Mutations in an antibody Fv against an acidic site on a bacterial nuclease-like protein

The site is rich in carboxylates, which are costly to take out of water unless a binder supplies hydrogen bonds or opposite charges. Among them lie lysines and a loop with nonpolar side chains and accessible backbone groups. This mixed surface belongs to a bacterial Phage-Barnase-EndoU-ColicinE5/D-RelE like nuclease 3 domain-containing protein.

Target sequence: MAKVSDRYGNQIEITDERWNHIITGHPELKDFHEEVLETIKKGRRRQDTIDDKKYKYIKDFANLPLGYTHLVVVVKLIKNKFVLTAYGIER

Starting Fv: VH: QVQLVQSGAEVKKPGSSVKVSCKASGGTFSNSEIIWVRQAPGQGLEWMGRILVKKGNTNYAQKFQGRVTITADKSTTTAYMELSSLRSEDTAVYYCARDVRTKTSLRAADWGQGTLVTVSS VL: DIQMTQSPSTLSASVGDRVTITCRASQSIRKYVAWYQQKPGKAPKLLIYKASTLQSGVPSRFSGSGSGTEFTLTISSLQPDDFATYYCQQVYSRPLTFGQGTKLEIK

Structure prediction before any mutation:
Amino acid sequence: MAKVSDRYGNQIEITDERWNHIITGHPELKDFHEEVLETIKKGRRRQDTIDDKKYKYIKDFANLPLGYTHLVVVVKLIKNKFVLTAYGIER
Amino acid sequence: QVQLVQSGAEVKKPGSSVKVSCKASGGTFSNSEIIWVRQAPGQGLEWMGRILVKKGNTNYAQKFQGRVTITADKSTTTAYMELSSLRSEDTAVYYCARDVRTKTSLRAADWGQGTLVTVSS
Amino acid sequence: DIQMTQSPSTLSASVGDRVTITCRASQSIRKYVAWYQQKPGKAPKLLIYKASTLQSGVPSRFSGSGSGTEFTLTISSLQPDDFATYYCQQVYSRPLTFGQGTKLEIK
């Protein structure tokens, strides 16, 4: 489906299969594909405390559904770099 | 059609606080996002903050953080904005508005009539 | 914070004129802009949202366009009722900042 570069030089892939998985678990995000990409491009990144190849990107948006204030995009940074999942949070 | 009716004008002394009410009628208040916007005389519009009524969570512009408190009372369908430590530069018309969300779009579709707050000695 | 800069600050025009007001964002806000009309002593009135979608009940002479950082509000044939101040607002990231306003004066 898409590849996007973060500000650290990683090219990260989100496949159509992975996107379908995300919106199956989070159907409220079906119209927010561009915001998921933007979260990777411009969001703050934090490394997972348990899996050191897993990272969370987080970014604020005013227009998110269900009272969410931020999107979180979970990425695996190994040989092939890809999105695991995405979800909204409320802060 | 949602209607927003605000409390009346107030005259306040520097250092005091003001609490403006915004009564909603029509629509579903508990699912509303209420914003507060002010306008000093002859000046433009300034976004102050918002409350998501259902969960009560708020976000404030940094300029007002620590001085503004936005609350909502579901039982009276009324939102409130309290501004403390008033100064003369807080003299303004204070508006409440209801933000409407359709998919990815957000807009302030319904506005209260405004409340003039005058801060003078 | 995202700054919104409107131009011109004041615009004088005659009834029947086509007028254009521009709003520039300090960073890309995609299409997340709304436009408001305000008359003296009254609350703002929503005209356009998501850059180009006309709010219900707004006359079709009003239109909006743009994406990214530059947005325009156009009135195709100015009417006497259009004398007002116009504001853009970004609704991409909090705080939801407004432009400084454009006062439209009828010659």
């Amino acid at each position: 489906m898409a590849k996007v570069s973060d500000r650290y030089g990683n090219q990260i892939e989100i496949t159509d299969e992975r996107w379908n998985h995300i919106i199956t678990g989070h159907p409220e995000l079906k119209d927010f594909h561009e915001e998921v990409l933007e979260t990777i491009k411009k969001g703050r990144r934090r490394q997972d405390t348990i899996d050191d190849k897993k990272y969370k990107y987080i970014k604020d948006f005013a227009n998110l559904p269900l009272g969410y204030t931020h999107l979180v995009v979970v990425v695996k940074l190994i040989k092939n770099k890809f999105v695991l999942t995405a979800y909204g949070i409320e802060r | 059609q949602v209607q927003l009716v605000q409390s009346g004008a107030e005259v306040k002394k520097p250092g005091s606080s003001v609490k403006v009410s915004c009564k909603a009628s029509g629509g579903t208040f508990s699912n509303s996002e209420i914003i507060w916007v002010r306008q000093a005389p002859g000046q433009g519009l300034e976004w102050m903050g918002r409350i998501l009524v259902k969960k009560g969570n708020t976000n404030y512009a940094q300029k007002f953080q620590g001085r503004v408190t936005i609350t909502a009372d579901k039982s009276t369908t009324t939102a409130y904005m309290e501004l403390s430590s008033l100064r003369s530069e807080d003299t303004a018309v204070y508006y409440c508005a209801r933000d409407v969300r359709t998919k990815t779009s957000l807009r302030a579709a319904d506005w209260g009539q405004g409340t003039l707050v005058t801060v003078s000695s | 914070d995202i700054q919104m800069t409107q131009s011109p600050s004041t615009l004088s025009a005659s009834v029947g004129d086509r007028v254009t007001i521009t709003c520039r964002a300090s960073q890309s806000i995609r299409k997340y802009v709304a436009w408001y009309q305000q008359k003296p002593g009254k609350a703002p009135k929503l005209l356009i949202y998501k850059a180009s979608t006309l709010q219900s009940g707004v006359p079709s002479r009003f239109s909006g366009s743009g994406s990214g950082t530059e947005f325009t509000l156009t009135i195709s044939s100015l009417q006497p009722d259009d004398f007002a101040t116009y504001y853009c607002q970004q609704v991409y990231s909090r705080p939801l900042t407004f432009g400084q306003g454009t006062k439209l004066e009828i010659k």

All structures and outcomes here come from computation, and none reflects a measured affinity. Numbering is sequential along each chain rather than by an antibody scheme. Binder residues are marked heavy or light, and unmarked residues belong to the target.

In the starting design, light R30, light Y32 and light Y92 face the target helix bearing E34, E35 and E38, while light CDR3 runs along D60 to A62. Heavy CDR3 meets D31, F32, N63 and L64, and heavy K55 and heavy N57 reach E90. This design is the current lead at the outset, and each variant is made from, and compared with, whichever design leads at the time.

(1) Light Y92->M is predicted to destabilize the complex greatly. In the current lead, the tyrosine hydrogen-bonds to target E38, rests against F61 and pairs its backbone with that of A62. The variant cannot be placed reliably, so its contacts are unknown. Methionine has neither a hydroxyl nor a flat ring, which suggests that this position depends on one or both.

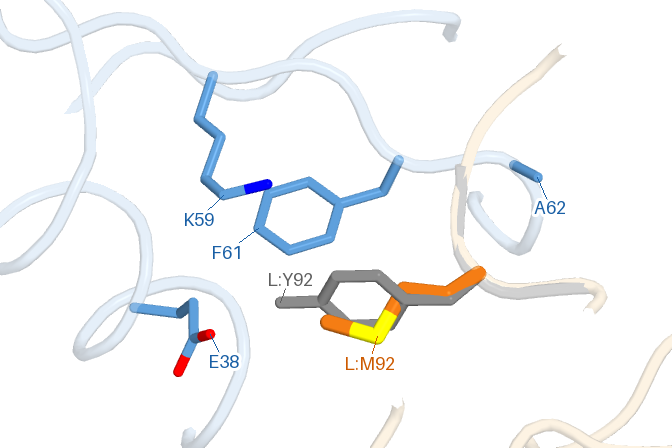
Light Y92->M, laid onto the earlier pose, with the old side chain in gray, the new one in orange and target E38, K59, F61 and A62 in blue. The close-ups each come from a single predicted structure, whose polar contacts are dashed; the description keeps to bonds found in a majority of the models.

(2) Light V91->T ranks higher and becomes the current lead. Both side chains only graze target A62 and N63, but the pose shifts. Heavy N57 trades its hydrogen bond to E90 for packing against R91 and a bond to that residue's backbone. Heavy T104 leaves D31 and packs against N63 in place of a backbone hydrogen bond to it. Since threonine is nearly the shape of valine, the benefit probably comes indirectly, through this repositioning.

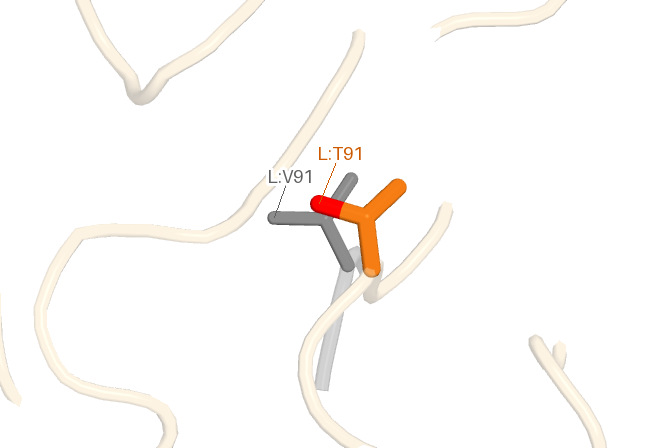
Light V91->T, with no target residue near enough to be drawn.

(3) Heavy L52->E sharply reduces predicted binding. The leucine, in heavy CDR2, lies against target E90, and glutamate puts a second negative charge beside that carboxylate. Heavy T104 also loses its packing with F32, N63 and L64, although light Y32 gains a hydrogen bond to N63. Repulsion is the likely cause, and the leucine stays.

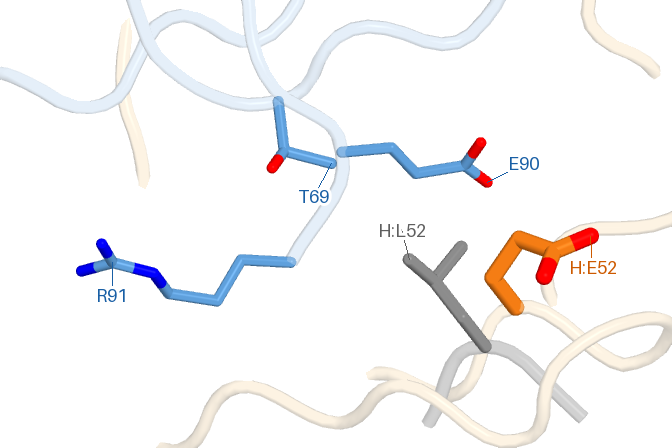
Heavy L52->E beside target T69, E90 and R91.

(4) Light R94->K comes out far behind in the prediction. The arginine forms a salt bridge with target D60, packs against D60 and A62, and hydrogen-bonds to the F61 backbone, while its own backbone bonds to D60. The lysine variant yields no dependable pose. Because the charge is conserved, the loss points to the reach and multiple donors of the guanidinium group.

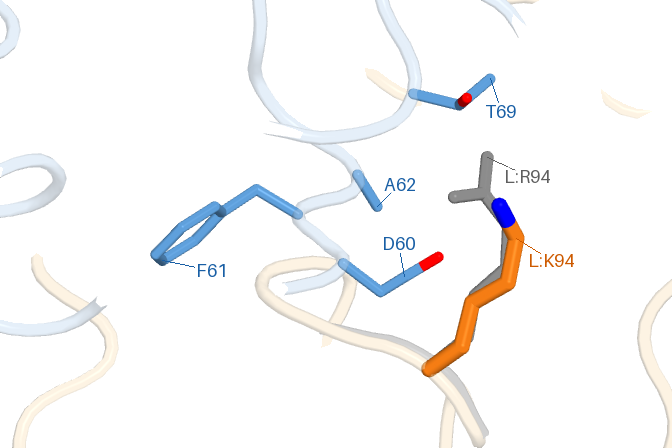
Light R94->K, laid onto the earlier pose, with target D60, F61, A62 and T69.

(5) Heavy K55->Y ranks far lower. The lysine both packs against target E90 and forms a salt bridge with it, whereas tyrosine keeps only the packing. In this pose, covering the carboxylate with a bulky neutral ring while removing its countercharge is plausibly expensive.

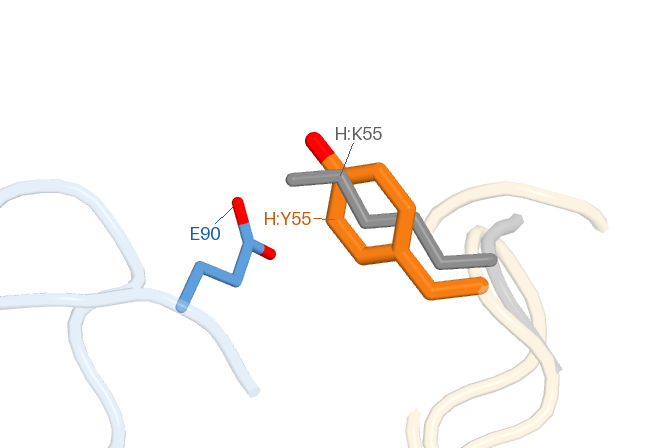
Heavy K55->Y beside target E90.

(6) Heavy N57->T with light R94->I is predicted to destabilize the complex strongly. The threonine still touches target R91 but lacks the asparagine's hydrogen bond to its backbone. The isoleucine merely brushes D60 and A62, giving up the arginine's polar network. The salt bridge from heavy K55 to E90 also disappears, as does heavy T104 packing with L64 and P65. Either mutation could contribute, though variant 4 already shows that light position 94 is sensitive.

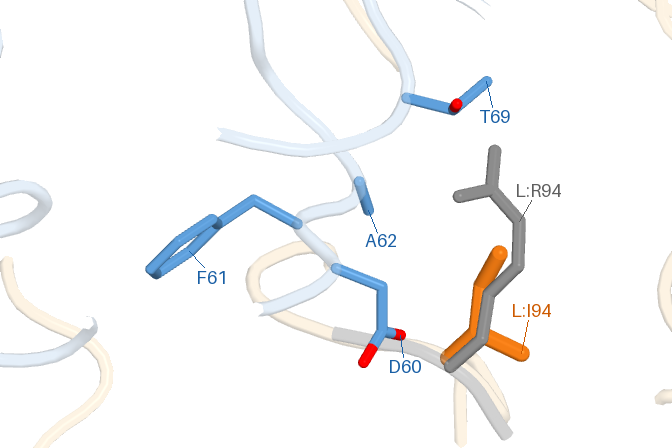
Light R94->I with target D60, F61, A62 and T69.

(7) With light S93->E, predicted binding is improved, and the mutation joins light T91 in the current lead. The serine hydrogen-bonds to target K59 and the D60 backbone; glutamate instead forms a salt bridge with K59. An added acid can thus suit an acidic surface, presumably because it meets a local positive charge. Elsewhere, heavy K54 takes over the E90 salt bridge from heavy K55, heavy R101 gains contact with G67, and heavy N57 loses its bond to the R91 backbone.

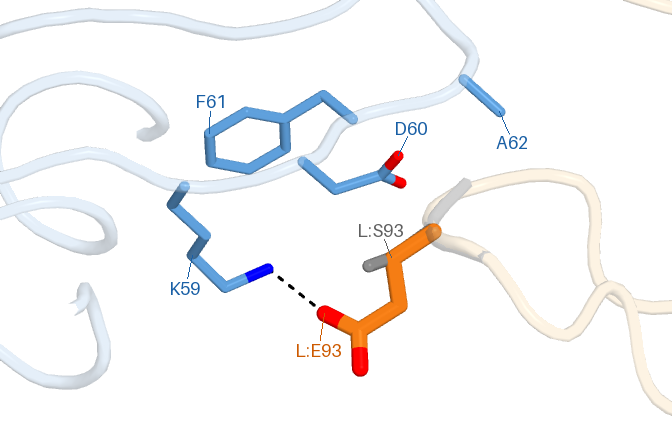
Light S93->E with target K59, D60, F61 and A62.

(8) Light R30->S with light L96->Y falls far behind in the prediction. The arginine lies against target E34 and E35 and forms salt bridges with them, whereas the leucine scarcely reaches A62. No trustworthy pose emerges for the variant. Serine cannot replace those charge pairs, and the larger tyrosine may crowd its surroundings, but the two effects are not separated.

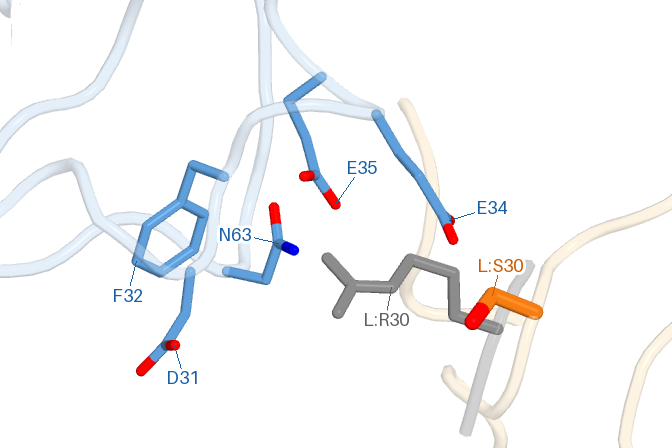
Light R30->S, laid onto the earlier pose, with target D31, F32, E34, E35 and N63.

(9) Light T91->A with light R94->K ranks lower. Alanine, like threonine, has only marginal contact with target A62 and N63. Lysine keeps the hydrogen bond from its backbone to D60 but loses the arginine's salt bridge and packing there, along with the bond to the F61 backbone. These losses agree with variant 4 and make the lysine the likelier cause, although the alanine is not tested alone.

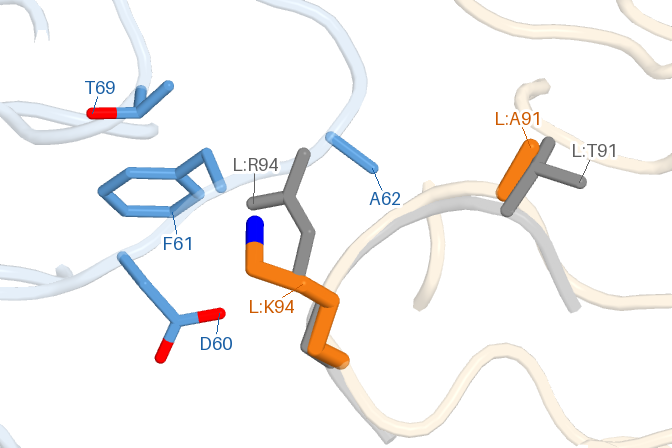
Light R94->K and light T91->A with target D60, F61, A62 and T69.

(10) Heavy S32->Y with heavy N59->H is predicted to stabilize the complex, and both mutations pass into the current lead. Heavy position 32 has no persistent target contact before or after. The histidine packs against target D60, which the asparagine hardly reaches. Heavy R101 gains a hydrogen bond to the A62 backbone, and heavy T104 gains packing with N63 and P65. Meanwhile, heavy R50, heavy K54 and heavy K55 lose polar contacts with E90 or R91. The histidine offers the more direct explanation, but an indirect effect of the tyrosine cannot be excluded.

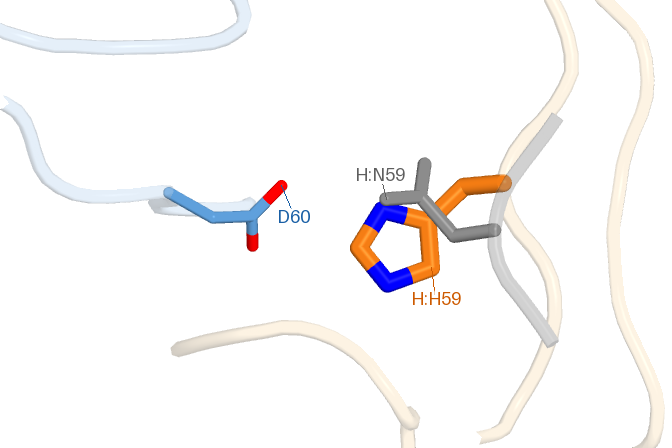
Heavy N59->H beside target D60.

(11) Light R94->G reduces predicted binding. Glycine preserves the hydrogen bond from its backbone to target D60, which needs no side chain. The D60 salt bridge, the packing with D60 and A62, and the bond to the F61 backbone all vanish, again implying that the arginine side chain adds something the main chain cannot supply.

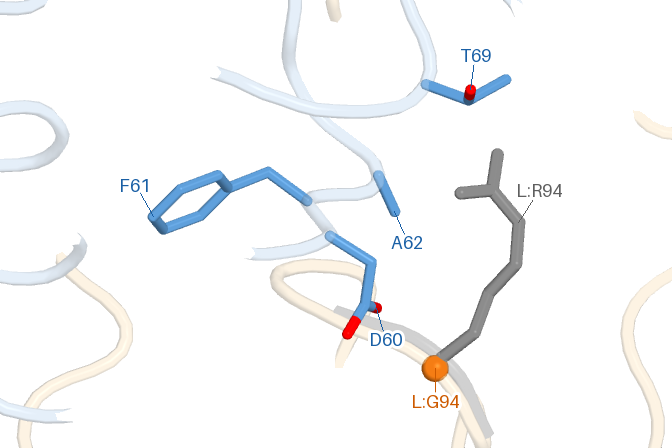
Light R94->G with target D60, F61, A62 and T69.

(12) Heavy K55->R leaves predicted binding essentially unchanged and is not carried forward. By now the lysine only skims target E90, and arginine does the same, while heavy N57 regains its bond to the R91 backbone. Unlike the tyrosine of variant 5, arginine keeps the charge, and the position has become peripheral; either fact could account for the tolerance.

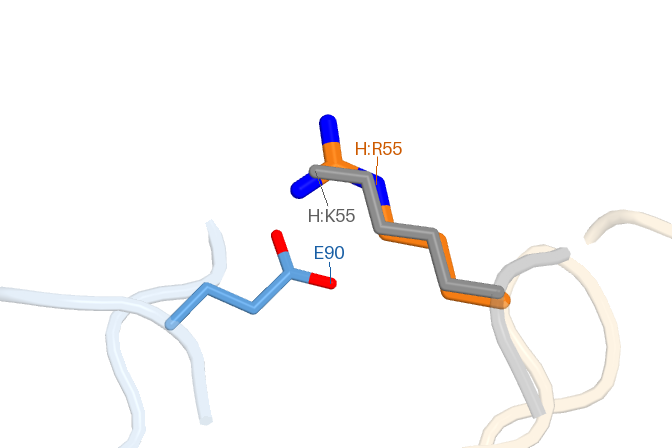
Heavy K55->R beside target E90.

(13) Light Y32->I ranks far below the current lead. Both side chains pack against target N63. Heavy T104 loses contact with N63 and P65, while heavy R101 gains a bond to the L64 backbone and heavy L106 meets A62. These exchanges do not readily explain so large a drop, though the aromatic ring may help seat the neighboring loops.

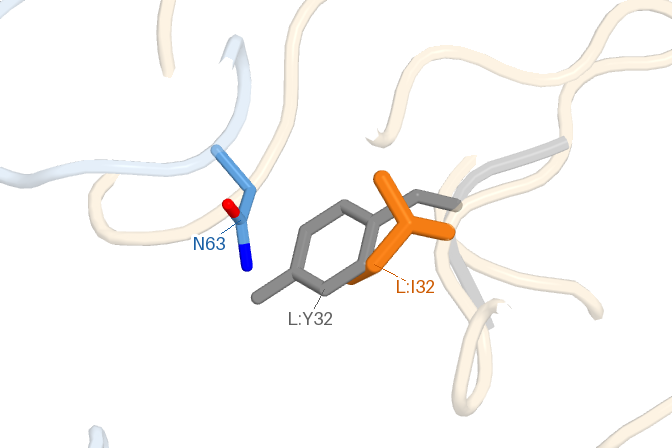
Light Y32->I beside target N63.

(14) Heavy R50->S comes out behind in the prediction. The arginine makes only glancing contact with target T69 and R91, and serine has no lasting contact. Heavy R101 loses its bond to the A62 backbone and heavy T104 its packing with N63, while heavy K55 and heavy L106 settle against E90 and A62, respectively. The arginine may act indirectly, by supporting heavy CDR3 or supplying positive charge near an acidic surface.

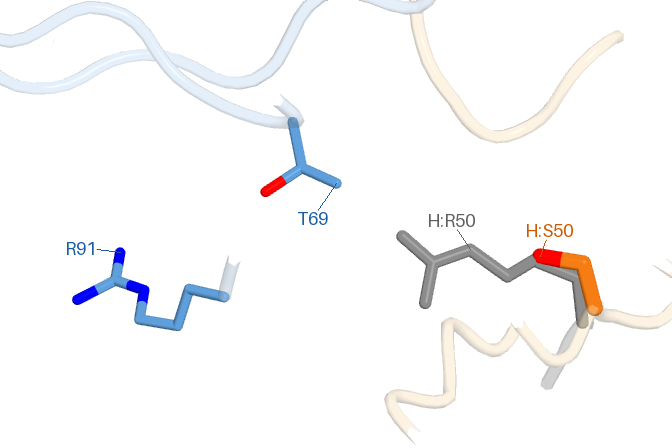
Heavy R50->S with target T69 and R91.

(15) For heavy Y32->N with light E93->S, predicted binding is reduced. Heavy position 32 remains without a stable target contact. The serine recovers its hydrogen bonds to target K59 and the D60 backbone, and removes a negative charge close to E38, but it forfeits the K59 salt bridge. Heavy CDR2 regains polar contacts with E90 as heavy R101 loses its bond to A62 and heavy T104 its packing with N63. The result is consistent with variant 7, although the heavy mutation may share responsibility.

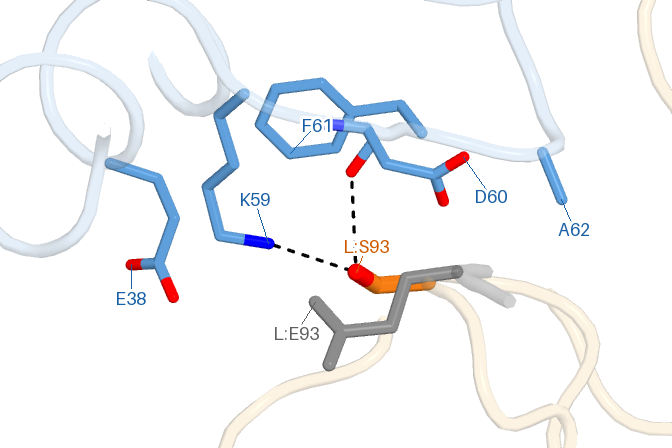
Light E93->S with target E38, K59, D60, F61 and A62.

(16) Heavy T104->S ranks about level with the current lead, which keeps its threonine. That residue nestles among target F32, N63, L64 and P65, whereas serine retains only N63. Heavy R101 gains a hydrogen bond to the L64 backbone. Either this bond compensates, or the packing of the threonine's methyl group contributes little.

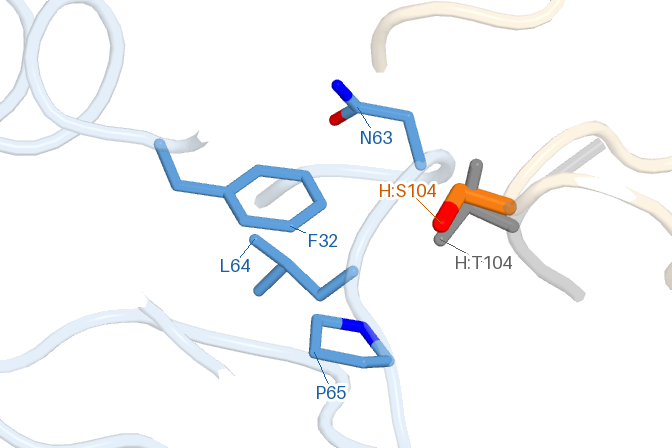
Heavy T104->S with target F32, N63, L64 and P65.

(17) Heavy T104->I with light Y92->V is predicted to destabilize the complex severely. The isoleucine holds none of the threonine's contacts. Valine keeps the backbone pairing with target A62 but loses the tyrosine's hydrogen bonds to E35 and E38 and its packing against them, F61 and N63. Contacts of heavy L52 with E90, light R30 with E35 and the light R94 backbone with D60 also fall away. Variant 1 makes the missing tyrosine a likely cause, without clearing the isoleucine.

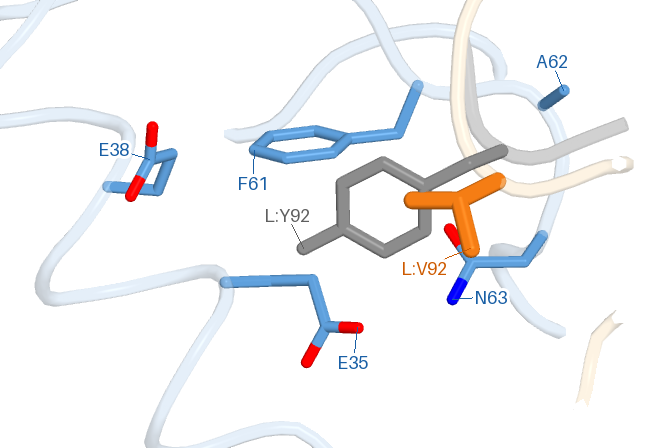
Light Y92->V with target E35, E38, F61, A62 and N63.

The best design overall is variant 10, which carries light V91->T, light S93->E, heavy S32->Y and heavy N59->H. It ranks far higher than the starting Fv, and its interface is predicted with confidence.

Final Fv: VH: QVQLVQSGAEVKKPGSSVKVSCKASGGTFSNYEIIWVRQAPGQGLEWMGRILVKKGNTHYAQKFQGRVTITADKSTTTAYMELSSLRSEDTAVYYCARDVRTKTSLRAADWGQGTLVTVSS VL: DIQMTQSPSTLSASVGDRVTITCRASQSIRKYVAWYQQKPGKAPKLLIYKASTLQSGVPSRFSGSGSGTEFTLTISSLQPDDFATYYCQQTYERPLTFGQGTKLEIK

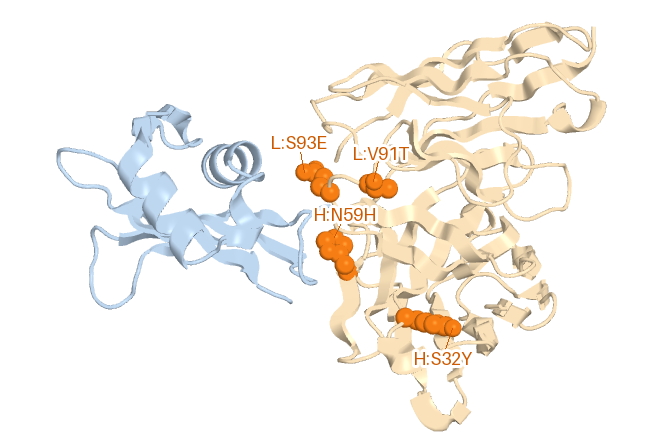
The whole final complex, with the target in pale blue, the binder in pale orange and the side chains that differ from the start as orange spheres.

The predictions favor a binder anchored by light CDR3. Light position 92 is best served by tyrosine, which bonds to target E35 and E38 while covering F61 and N63. Light position 93 prefers glutamate opposite K59, and light position 94 prefers arginine, which engages both D60 and the F61 backbone. Threonine is favored over valine at light position 91 despite little direct contact. In light CDR1, the predictions support tyrosine at position 32 against N63 and, on the evidence of a paired mutation, arginine at position 30 facing the acidic helix.

On the heavy chain, they favor keeping heavy L52 against E90, heavy R50 at the margin, and a small hydroxyl-bearing residue at heavy position 104. Heavy Y32 and heavy H59 are supported only as a pair. The changes to avoid are an acid at heavy position 52, tyrosine in place of a lysine that pairs with E90, and aliphatic replacements for the light-chain tyrosines at the interface. Charge alone is a poor guide at this site: a well-placed glutamate improves predicted binding, while lysine does not substitute for light R94.